# Designing a minibinder for an isochorismatase-like protein

The starting design is a 64-residue minibinder that rests its second and third helices against the target, an isochorismatase-like domain-containing protein from Actinomycetes. Every structure and binding outcome here is computed, and none has been checked by experiment.

Target sequence: MARPMTHAHTALVLIDLQRWIVDRPWQPMGGAAVADACGRLREHFAAADSALVVLVRHVRADGADGGLAAAANRPVPGFAVRADEYAVVKHGLDAFEGTGLHERLRRAAIMEVVLAGLATAYGVEATAATAVRLGYEVTVVSDASASESDAQHHEALDRLVALGVRVRTVDSLVGS

Starting design: MSEERKRRLAERLYKKRPGSFGFFTHMMNLDPDDPDQFDPILLQTFDFMQERRGKPFSEEDLED

Modelled complex:
């Protein structure tokens, strides 16, 4: 009997890989490097049966940033949502808040959420904390996320570990 | 720091929009030119940003 897929019933949730956010100065790695790492994760999870890839973007609720159509809010190259993936638009930090994400994950029988993207102490942390409260097993990929400083990044990861979130690297997930 | 001193510092930081204040206020749909947003949200924003920053804000954060 073949071993079960390690990513069955898992959603990979990629936070805010959009032009203006990726272009900000991030640490410990730059936004382009975060996007590259997220791409490695995305290809790995796309090959897994019963896995779901979710792409999250932020736009302002008041439209002051030009909304979904604005160039600054477009996904960076390669991160347009695919037909078998799910797109989420959020207006705050938490990707679950008012977006229907929880309902979508339940319909897909998702039990684990793997989070990556920008920024560790903001959208990633807020979404991870909500996922824990909703009963998911939660992993944050530390070398596929970044924040405003090295300290902010690691302190956010420490807070998440205290909530029961697992911290893993890209290689630990995609290498076997 | 007293509540009044904290509010004055928060108002000045919000108006100057240094670093993470600009990012956070954008993400939370705050309008930097709308003074009505200073009540009751301003001090909550200050506390949230200070927590994520990992150290207290001070008058030094208003300097270039």
């Amino acid at each position: 009997m073949a071993r079960p897929m390690t990513h069955a019933h898992t959603a990979l949730v990629l936070i805010d890989l959009q032009r203006w956010i990726v272009d900000r100065p991030w640490q410990p790695m730059g936004g382009a490097a975060v996007a590259d790492a997220c791409g490695r994760l995305r290809e790995h999870f796309a090959a897994a049966d019963s896995a779901l890839v979710v792409l999250v973007r932020h736009v302002r609720a008041d439209g002051a940033d030009g909304g979904l159509a604005a160039a600054a809010n477009r996904p960076v190259p390669g991160f347009a949502v695919r037909a078998d993936e799910y797109a989420v638009v959020k207006h705050g930090l938490d990707a679950f808040e008012g977006t229907g994400l929880h309902e979508r994950l339940r319909r897909a029988a998702i039990m684990e959420v793997v989070l990556a993207g920008l920024a560790t102490a903001y959208g990633v942390e807020a979404t991870a904390a909500t996922a824990v409260r909703l009963g998911y097993e939660v992993t944050v990929v530390s070398d596929a996320s970044a924040s405003e400083s090295d300290a902010q990044h690691h302190e956010a990861l420490d807070r998440l570990v205290a909530l029961g979130v697992r911290v893993r690297t890209v290689d630990s997930l995609v290498g076997s | 720091m007293s509540e009044e001193r904290k509010r004055r510092l928060a108002e000045r930081l919000y108006k100057k929009r240094p670093g993470s204040f600009g990012f956070f206020t954008h993400m939370m749909n705050l309008d930097p030119d709308d003074p009505d947003q200073f009540d009751p949200i301003l001090l909550q924003t200050f506390d949230f940003m200070q927590e994520r920053r990992g150290k207290p804000f001070s008058e030094e954060d208003l300097e270039d």

On the binder's helix 2, F23 lies against target W20, R24, W26 and Y122, H26 against target W20, R60 and D65, and M27 against target W20, I21 and H58. Binder F24 touches target Y122, and binder M28 touches target L93. In the following loop, N29 and L30 make backbone hydrogen bonds with target R60.

On the binder's helix 3, F48 and M49 meet target Y122, while R52 forms a salt bridge with target E125. All mutations are in the binder, and each trial is compared with the current lead, the best design up to that point.

## Helix 2 and the binder's outer surface

True or false: F23M/M27E/N29D weakens predicted binding. True, it weakens, and the starting design stays the current lead.

The mutations remove the F23 ring from a largely aromatic patch and put a charge where M27 meets target W20 and I21. They also replace N29, which hydrogen-bonds to the backbone of target A61 and H91, with a side chain that cannot donate such bonds. The variant has no reliable placement on the target, and any of these changes could be responsible.

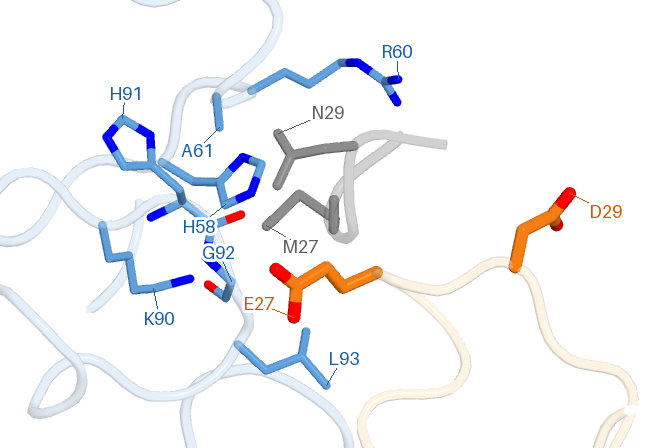
M27E and N29D near target H58, R60, A61 and H91, with old side chains in gray, new ones in orange and target residues in blue. Throughout, dashed lines are the polar contacts of just the one model drawn; the description keeps to bonds found in a majority of the models.

Is the E3D/E4A/E51S variant predicted to be a poorer binder than the current lead? No, it is a better one, and it becomes the current lead.

Positions 3 and 4 on helix 1 and position 51 on helix 3 have no lasting contact with the target, before or after. Binder R52 now packs against its salt-bridge partner, target E125. Removing the neighbouring glutamate may help R52 settle there, but no single mutation can be credited.

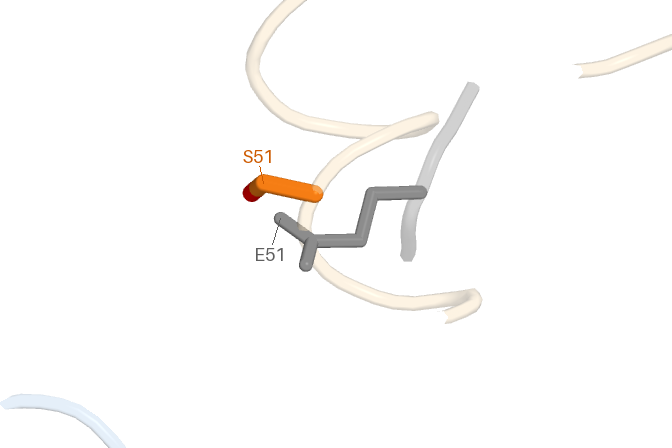
E51S, with no target residue near enough to draw.

Is T25W/H26D/R52Y expected to enhance or reduce affinity? It is expected to reduce it sharply, and the variant is dropped.

In the current lead, T25 and H26 make backbone hydrogen bonds with target R60. Aspartate at 26 gives up the ring that lies on target W20 and could repel target D65, while tyrosine at 52 cannot form the salt bridge with target E125. These are plausible costs, though the variant's position is too uncertain to confirm them.

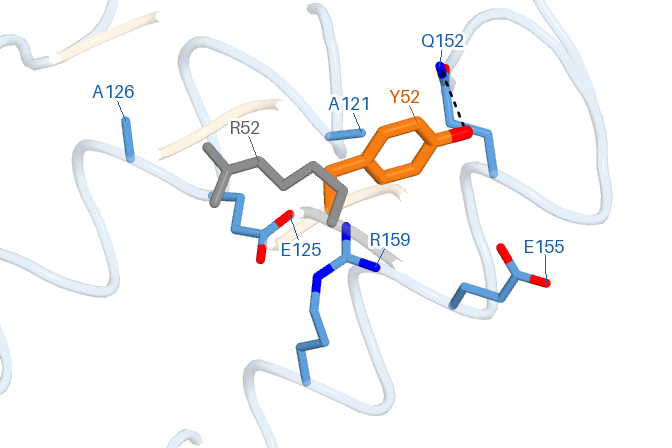
R52Y beside target A121, E125, E155 and R159.

True or false: A4E/E11Y/L42A makes the design a weaker predicted binder. True, so the current lead stands.

None of these positions, on helices 1 and 3, steadily touches the target in the current lead, yet the variant has no dependable fit. The contacts do not explain the loss. Trimming L42 might loosen the binder's own fold, but that is a guess.

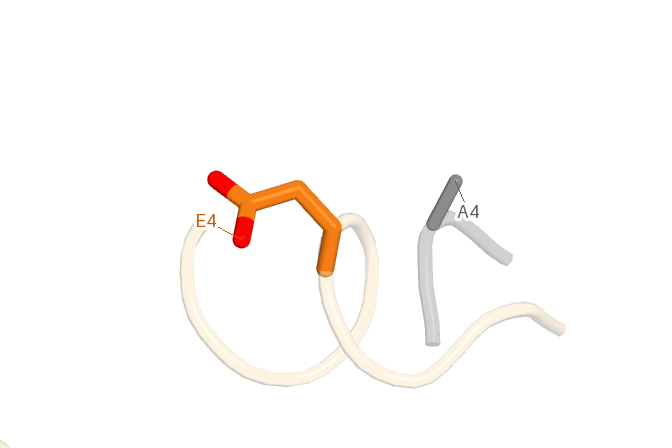
A4E, with no target residue within drawing distance.

## The target's R60 loop and aromatic patch

Is N29H/R52Q modelled as a poorer binder than the current lead? Yes, a far poorer one, and it is set aside.

Binder N29 ties its loop to the backbone of target A61 and H91, and a bulkier histidine may not reproduce that geometry. Glutamine at 52 remains polar but has no charge to pair with target E125. No clear binding position emerges, and the effects cannot be separated.

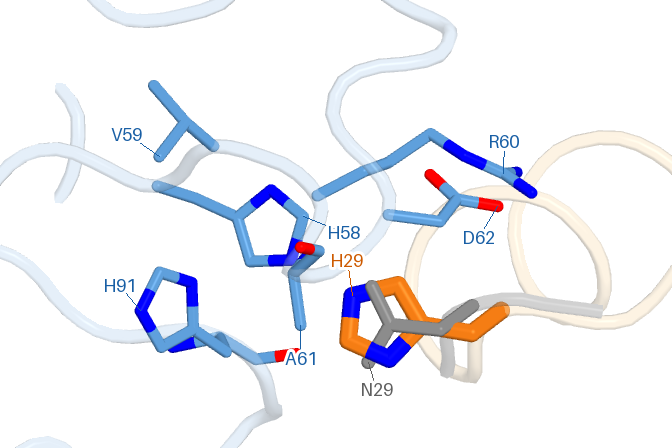
N29H beside target R60, A61, D62 and H91.

Should F23E/L30K be expected to raise or lower affinity? It is expected to lower it greatly, and neither mutation is kept.

Binder F23 offers a flat, nonpolar face to target W20, W26 and Y122. Glutamate probably suits those rings poorly, even with target R24 nearby. Lysine at 30 adds positive charge where the binder's loop hydrogen-bonds with target R60. Either could explain why the variant has no well-defined placement.

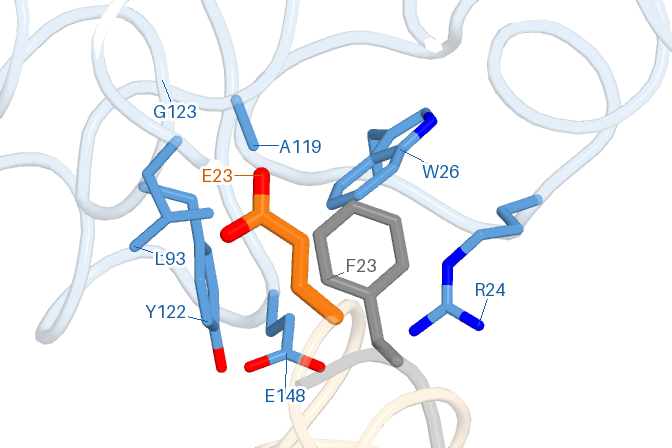
F23E near target R24, W26, Y122 and E148, with the variant laid onto the earlier design's pose.

True or false: F23V/M27H weakens computed binding. True, and by a wide margin, so the current lead is unchanged.

Valine is nonpolar but probably too short to cover the surface that binder F23 does. Histidine puts a rigid, polar ring where the flexible M27 fits among target W20, I21, H58 and L93. The variant cannot be placed reliably, so both explanations are inferences.

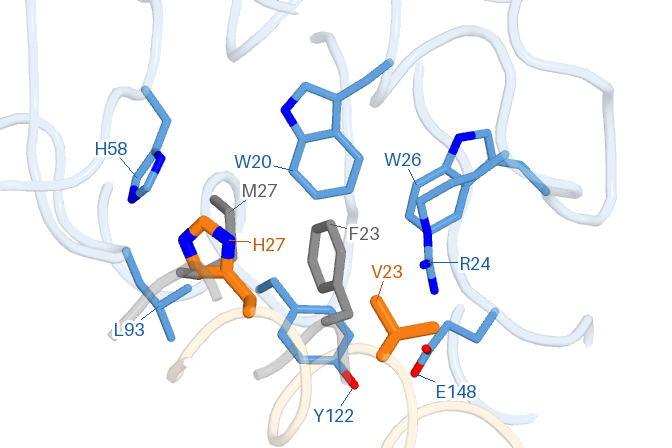
F23V and M27H near target W20, W26, H58 and Y122, with the variant overlaid on the earlier design's pose.

Is the L30P variant predicted to bind more poorly than the current lead? Yes, much more poorly, and leucine stays.

Binder L30 contributes a backbone hydrogen bond with target R60. Proline lacks a backbone amide hydrogen and restricts how the chain bends, so it may break that bond or reshape the loop. This mutation alone is enough to make the binder's position uncertain.

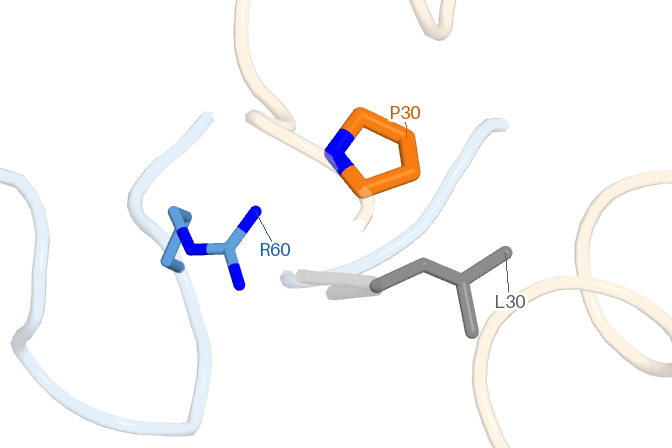
L30P beside target R60, with the variant superimposed on the earlier design's pose.

Is F23W/M27L/R52N expected to be affinity-enhancing or affinity-reducing? It is expected to be strongly reducing, and it is discarded.

The helix 2 mutations keep nonpolar character, but the larger tryptophan and branched leucine may fit badly around target W20. Asparagine at 52 also forfeits the charge pairing with target E125. With no trustworthy arrangement to inspect, shape and charge both remain possible causes.

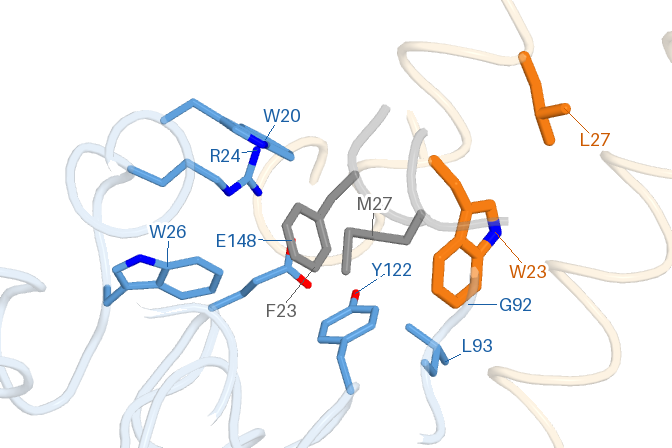
F23W and M27L near target W20, W26, L93 and Y122, with the variant laid onto the earlier design's pose.

True or false: G22F makes the design a weaker predicted binder. False, it becomes a far stronger one and takes over as the current lead.

Glycine at this helix 2 position makes no steady contact, whereas phenylalanine lies against target W20. Binder G19 also gains a backbone hydrogen bond with target R24. The new ring probably extends the nonpolar contact around the tryptophan, and replacing a flexible glycine may also steady the helix.

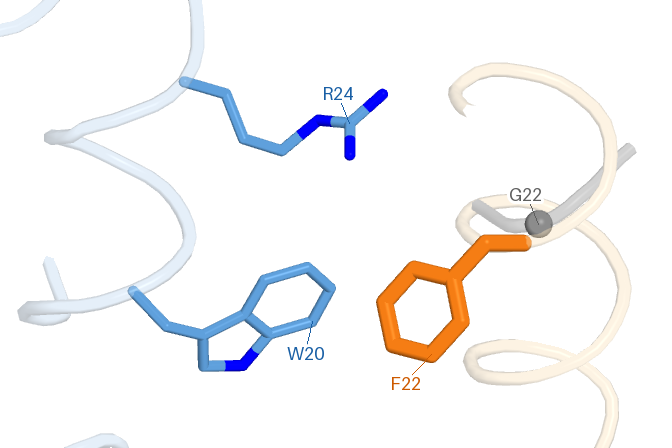
G22F beside target W20 and R24.

## Loops and polar contacts around the interface

Is S2E/R17E/F57Y computed to be a poorer binder than the current lead? No, it is a better one, and these mutations are carried forward.

All lie in loops and make no persistent target contact in either form. Binder R52 even loses its packing against target E125, so the contacts leave this gain unexplained.

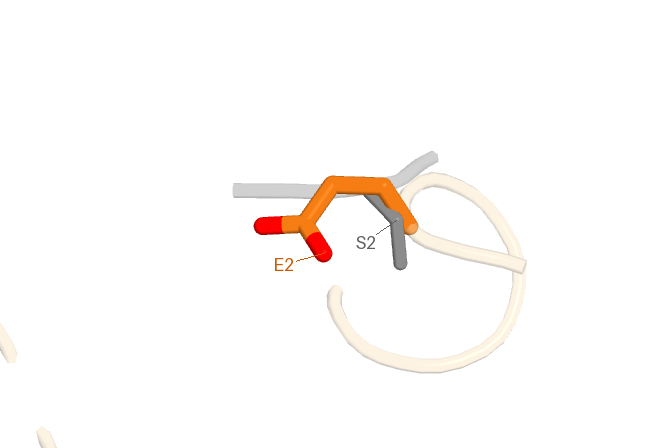
S2E, with no target residue close enough to show.

Is H26E/R53D expected to strengthen or weaken binding? It is expected to weaken it greatly, and the current lead holds.

Binder E26 still touches target W20 and gains a salt bridge with target R60. However, it loses histidine's backbone hydrogen bond with R60 and sits near the like-charged target D65. Loop position 53 only grazes the target either way. Binder F24 and M27 also lose contact with target Y122 and I21, respectively. The new salt bridge apparently cannot offset the other changes.

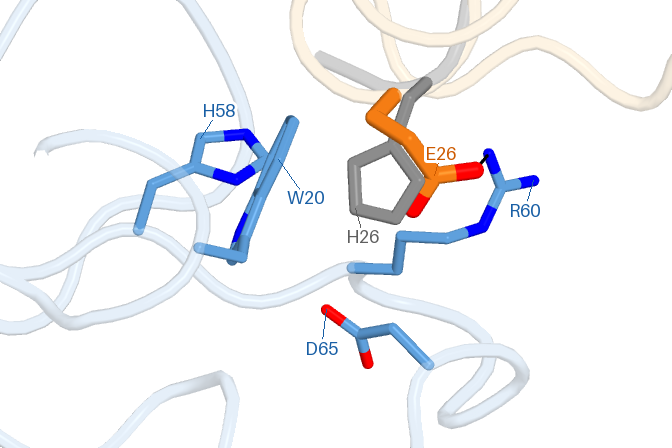
H26E among target W20, H58, R60 and D65.

True or false: T45F/M49K weakens modelled binding. False, it strengthens, and this variant becomes the current lead.

On helix 3, M49 only brushes target Y122, E148 and Q152, while K49 forms a salt bridge with target E148. Position 45 has no regular target contact before or after. Binder S20 gains a hydrogen bond to target Y122, although binder F24 and M27 stop packing against target Y122 and L93, respectively. The salt bridge is an appealing explanation, but T45F may contribute too.

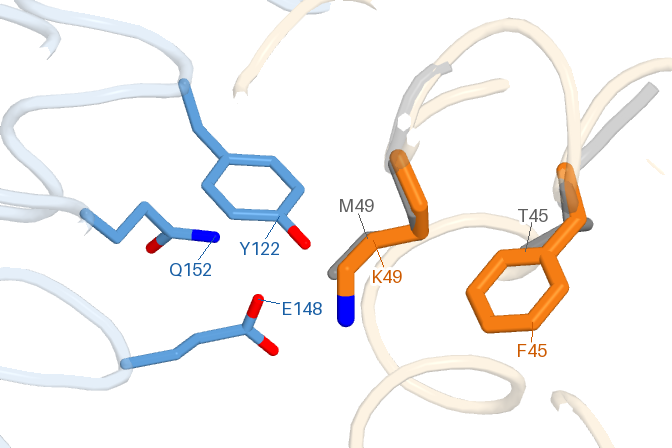
M49K and T45F, shown with target Y122, E148 and Q152.

Is T25Y a poorer predicted binder than the current lead? No, it is roughly equivalent, and threonine is retained.

Both residues make the backbone hydrogen bond from helix 2 to target R60, which may be why the larger side chain is tolerated. Binder S20 loses its hydrogen bond to target Y122 with little apparent cost.

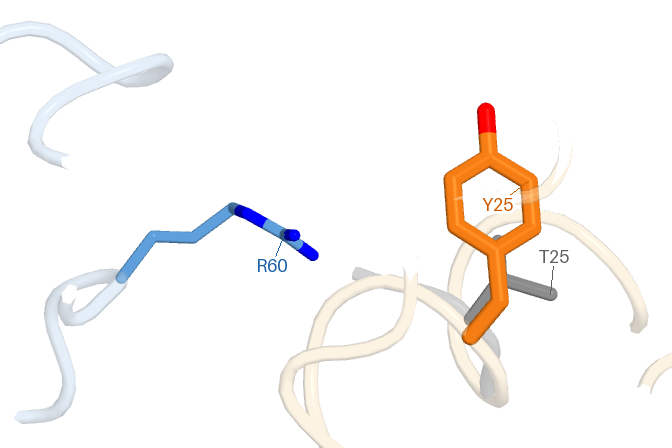
T25Y beside target R60.

Is S20V/M27T/N29Y expected to increase or decrease affinity? A large decrease is expected, and the variant is not kept.

Valine lacks the hydroxyl that lets binder S20 hydrogen-bond with target Y122 and E148. Threonine has less reach than M27 toward target W20 and I21, and tyrosine may be too large for the place N29 holds by target A61 and H91. The variant finds no convincing fit, and the loss cannot be assigned to one mutation.

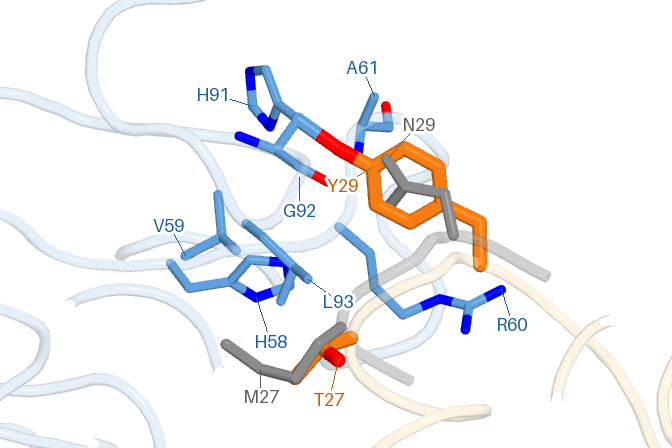
N29Y and M27T near target H58, R60, A61, H91 and L93.

True or false: G19D weakens predicted binding. False; it barely shifts, and glycine stays.

The backbone hydrogen bond from this helix 2 position to target R24 survives. Aspartate forms no salt bridge with that arginine, so the added charge seems to offer little.

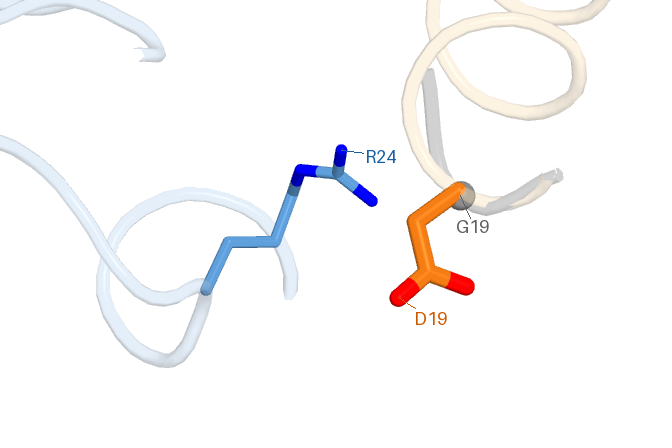
G19D beside target R24.

## The whole interface

The best design overall carries S2E/E3D/E4A/R17E/G22F/T45F/M49K/E51S/F57Y. It is predicted to bind far better than the starting design, and its interface is modelled with confidence.

Final design: MEDARKRRLAERLYKKEPGSFFFFTHMMNLDPDDPDQFDPILLQFFDFKQSRRGKPYSEEDLED

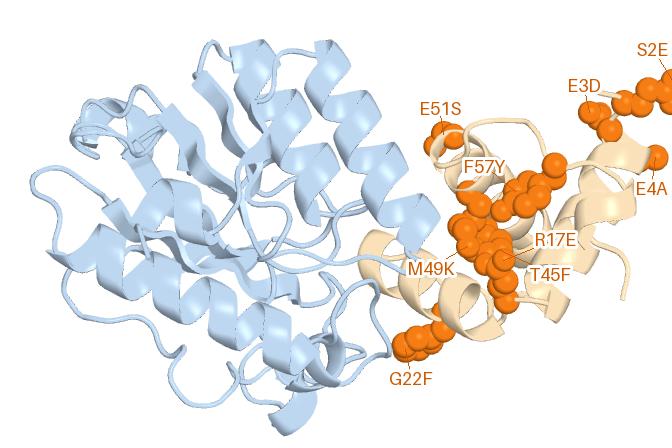
The final complex, with the target in pale blue, the binder in pale orange and side chains that differ from the start as orange spheres.

The predictions favor a helix that covers the target's aromatic patch, with binder F22 and H26 on target W20, F23 among target W20, W26 and Y122, and a flexible M27 reaching target I21 and H58. Phenylalanine at 22 is the only gain isolated to one mutation. Binder M28 and F48 add nonpolar contact with target L93, though neither is varied.

Around that patch, they favor a compact hydrogen-bonding side chain at binder position 29, and positive K49 and R52 facing target E148 and E125. Binder positions 19 and 25 make backbone bonds and tolerate the replacements tried.

They disfavor proline at 30, and every variant that replaces binder S20, F23, H26, M27, N29 or R52 fares worse, though always with other mutations present. The cautious course is to preserve those side chains, keep acidic residues out of positions 23, 26 and 27, and leave the binder's backbone free to pair with target R60.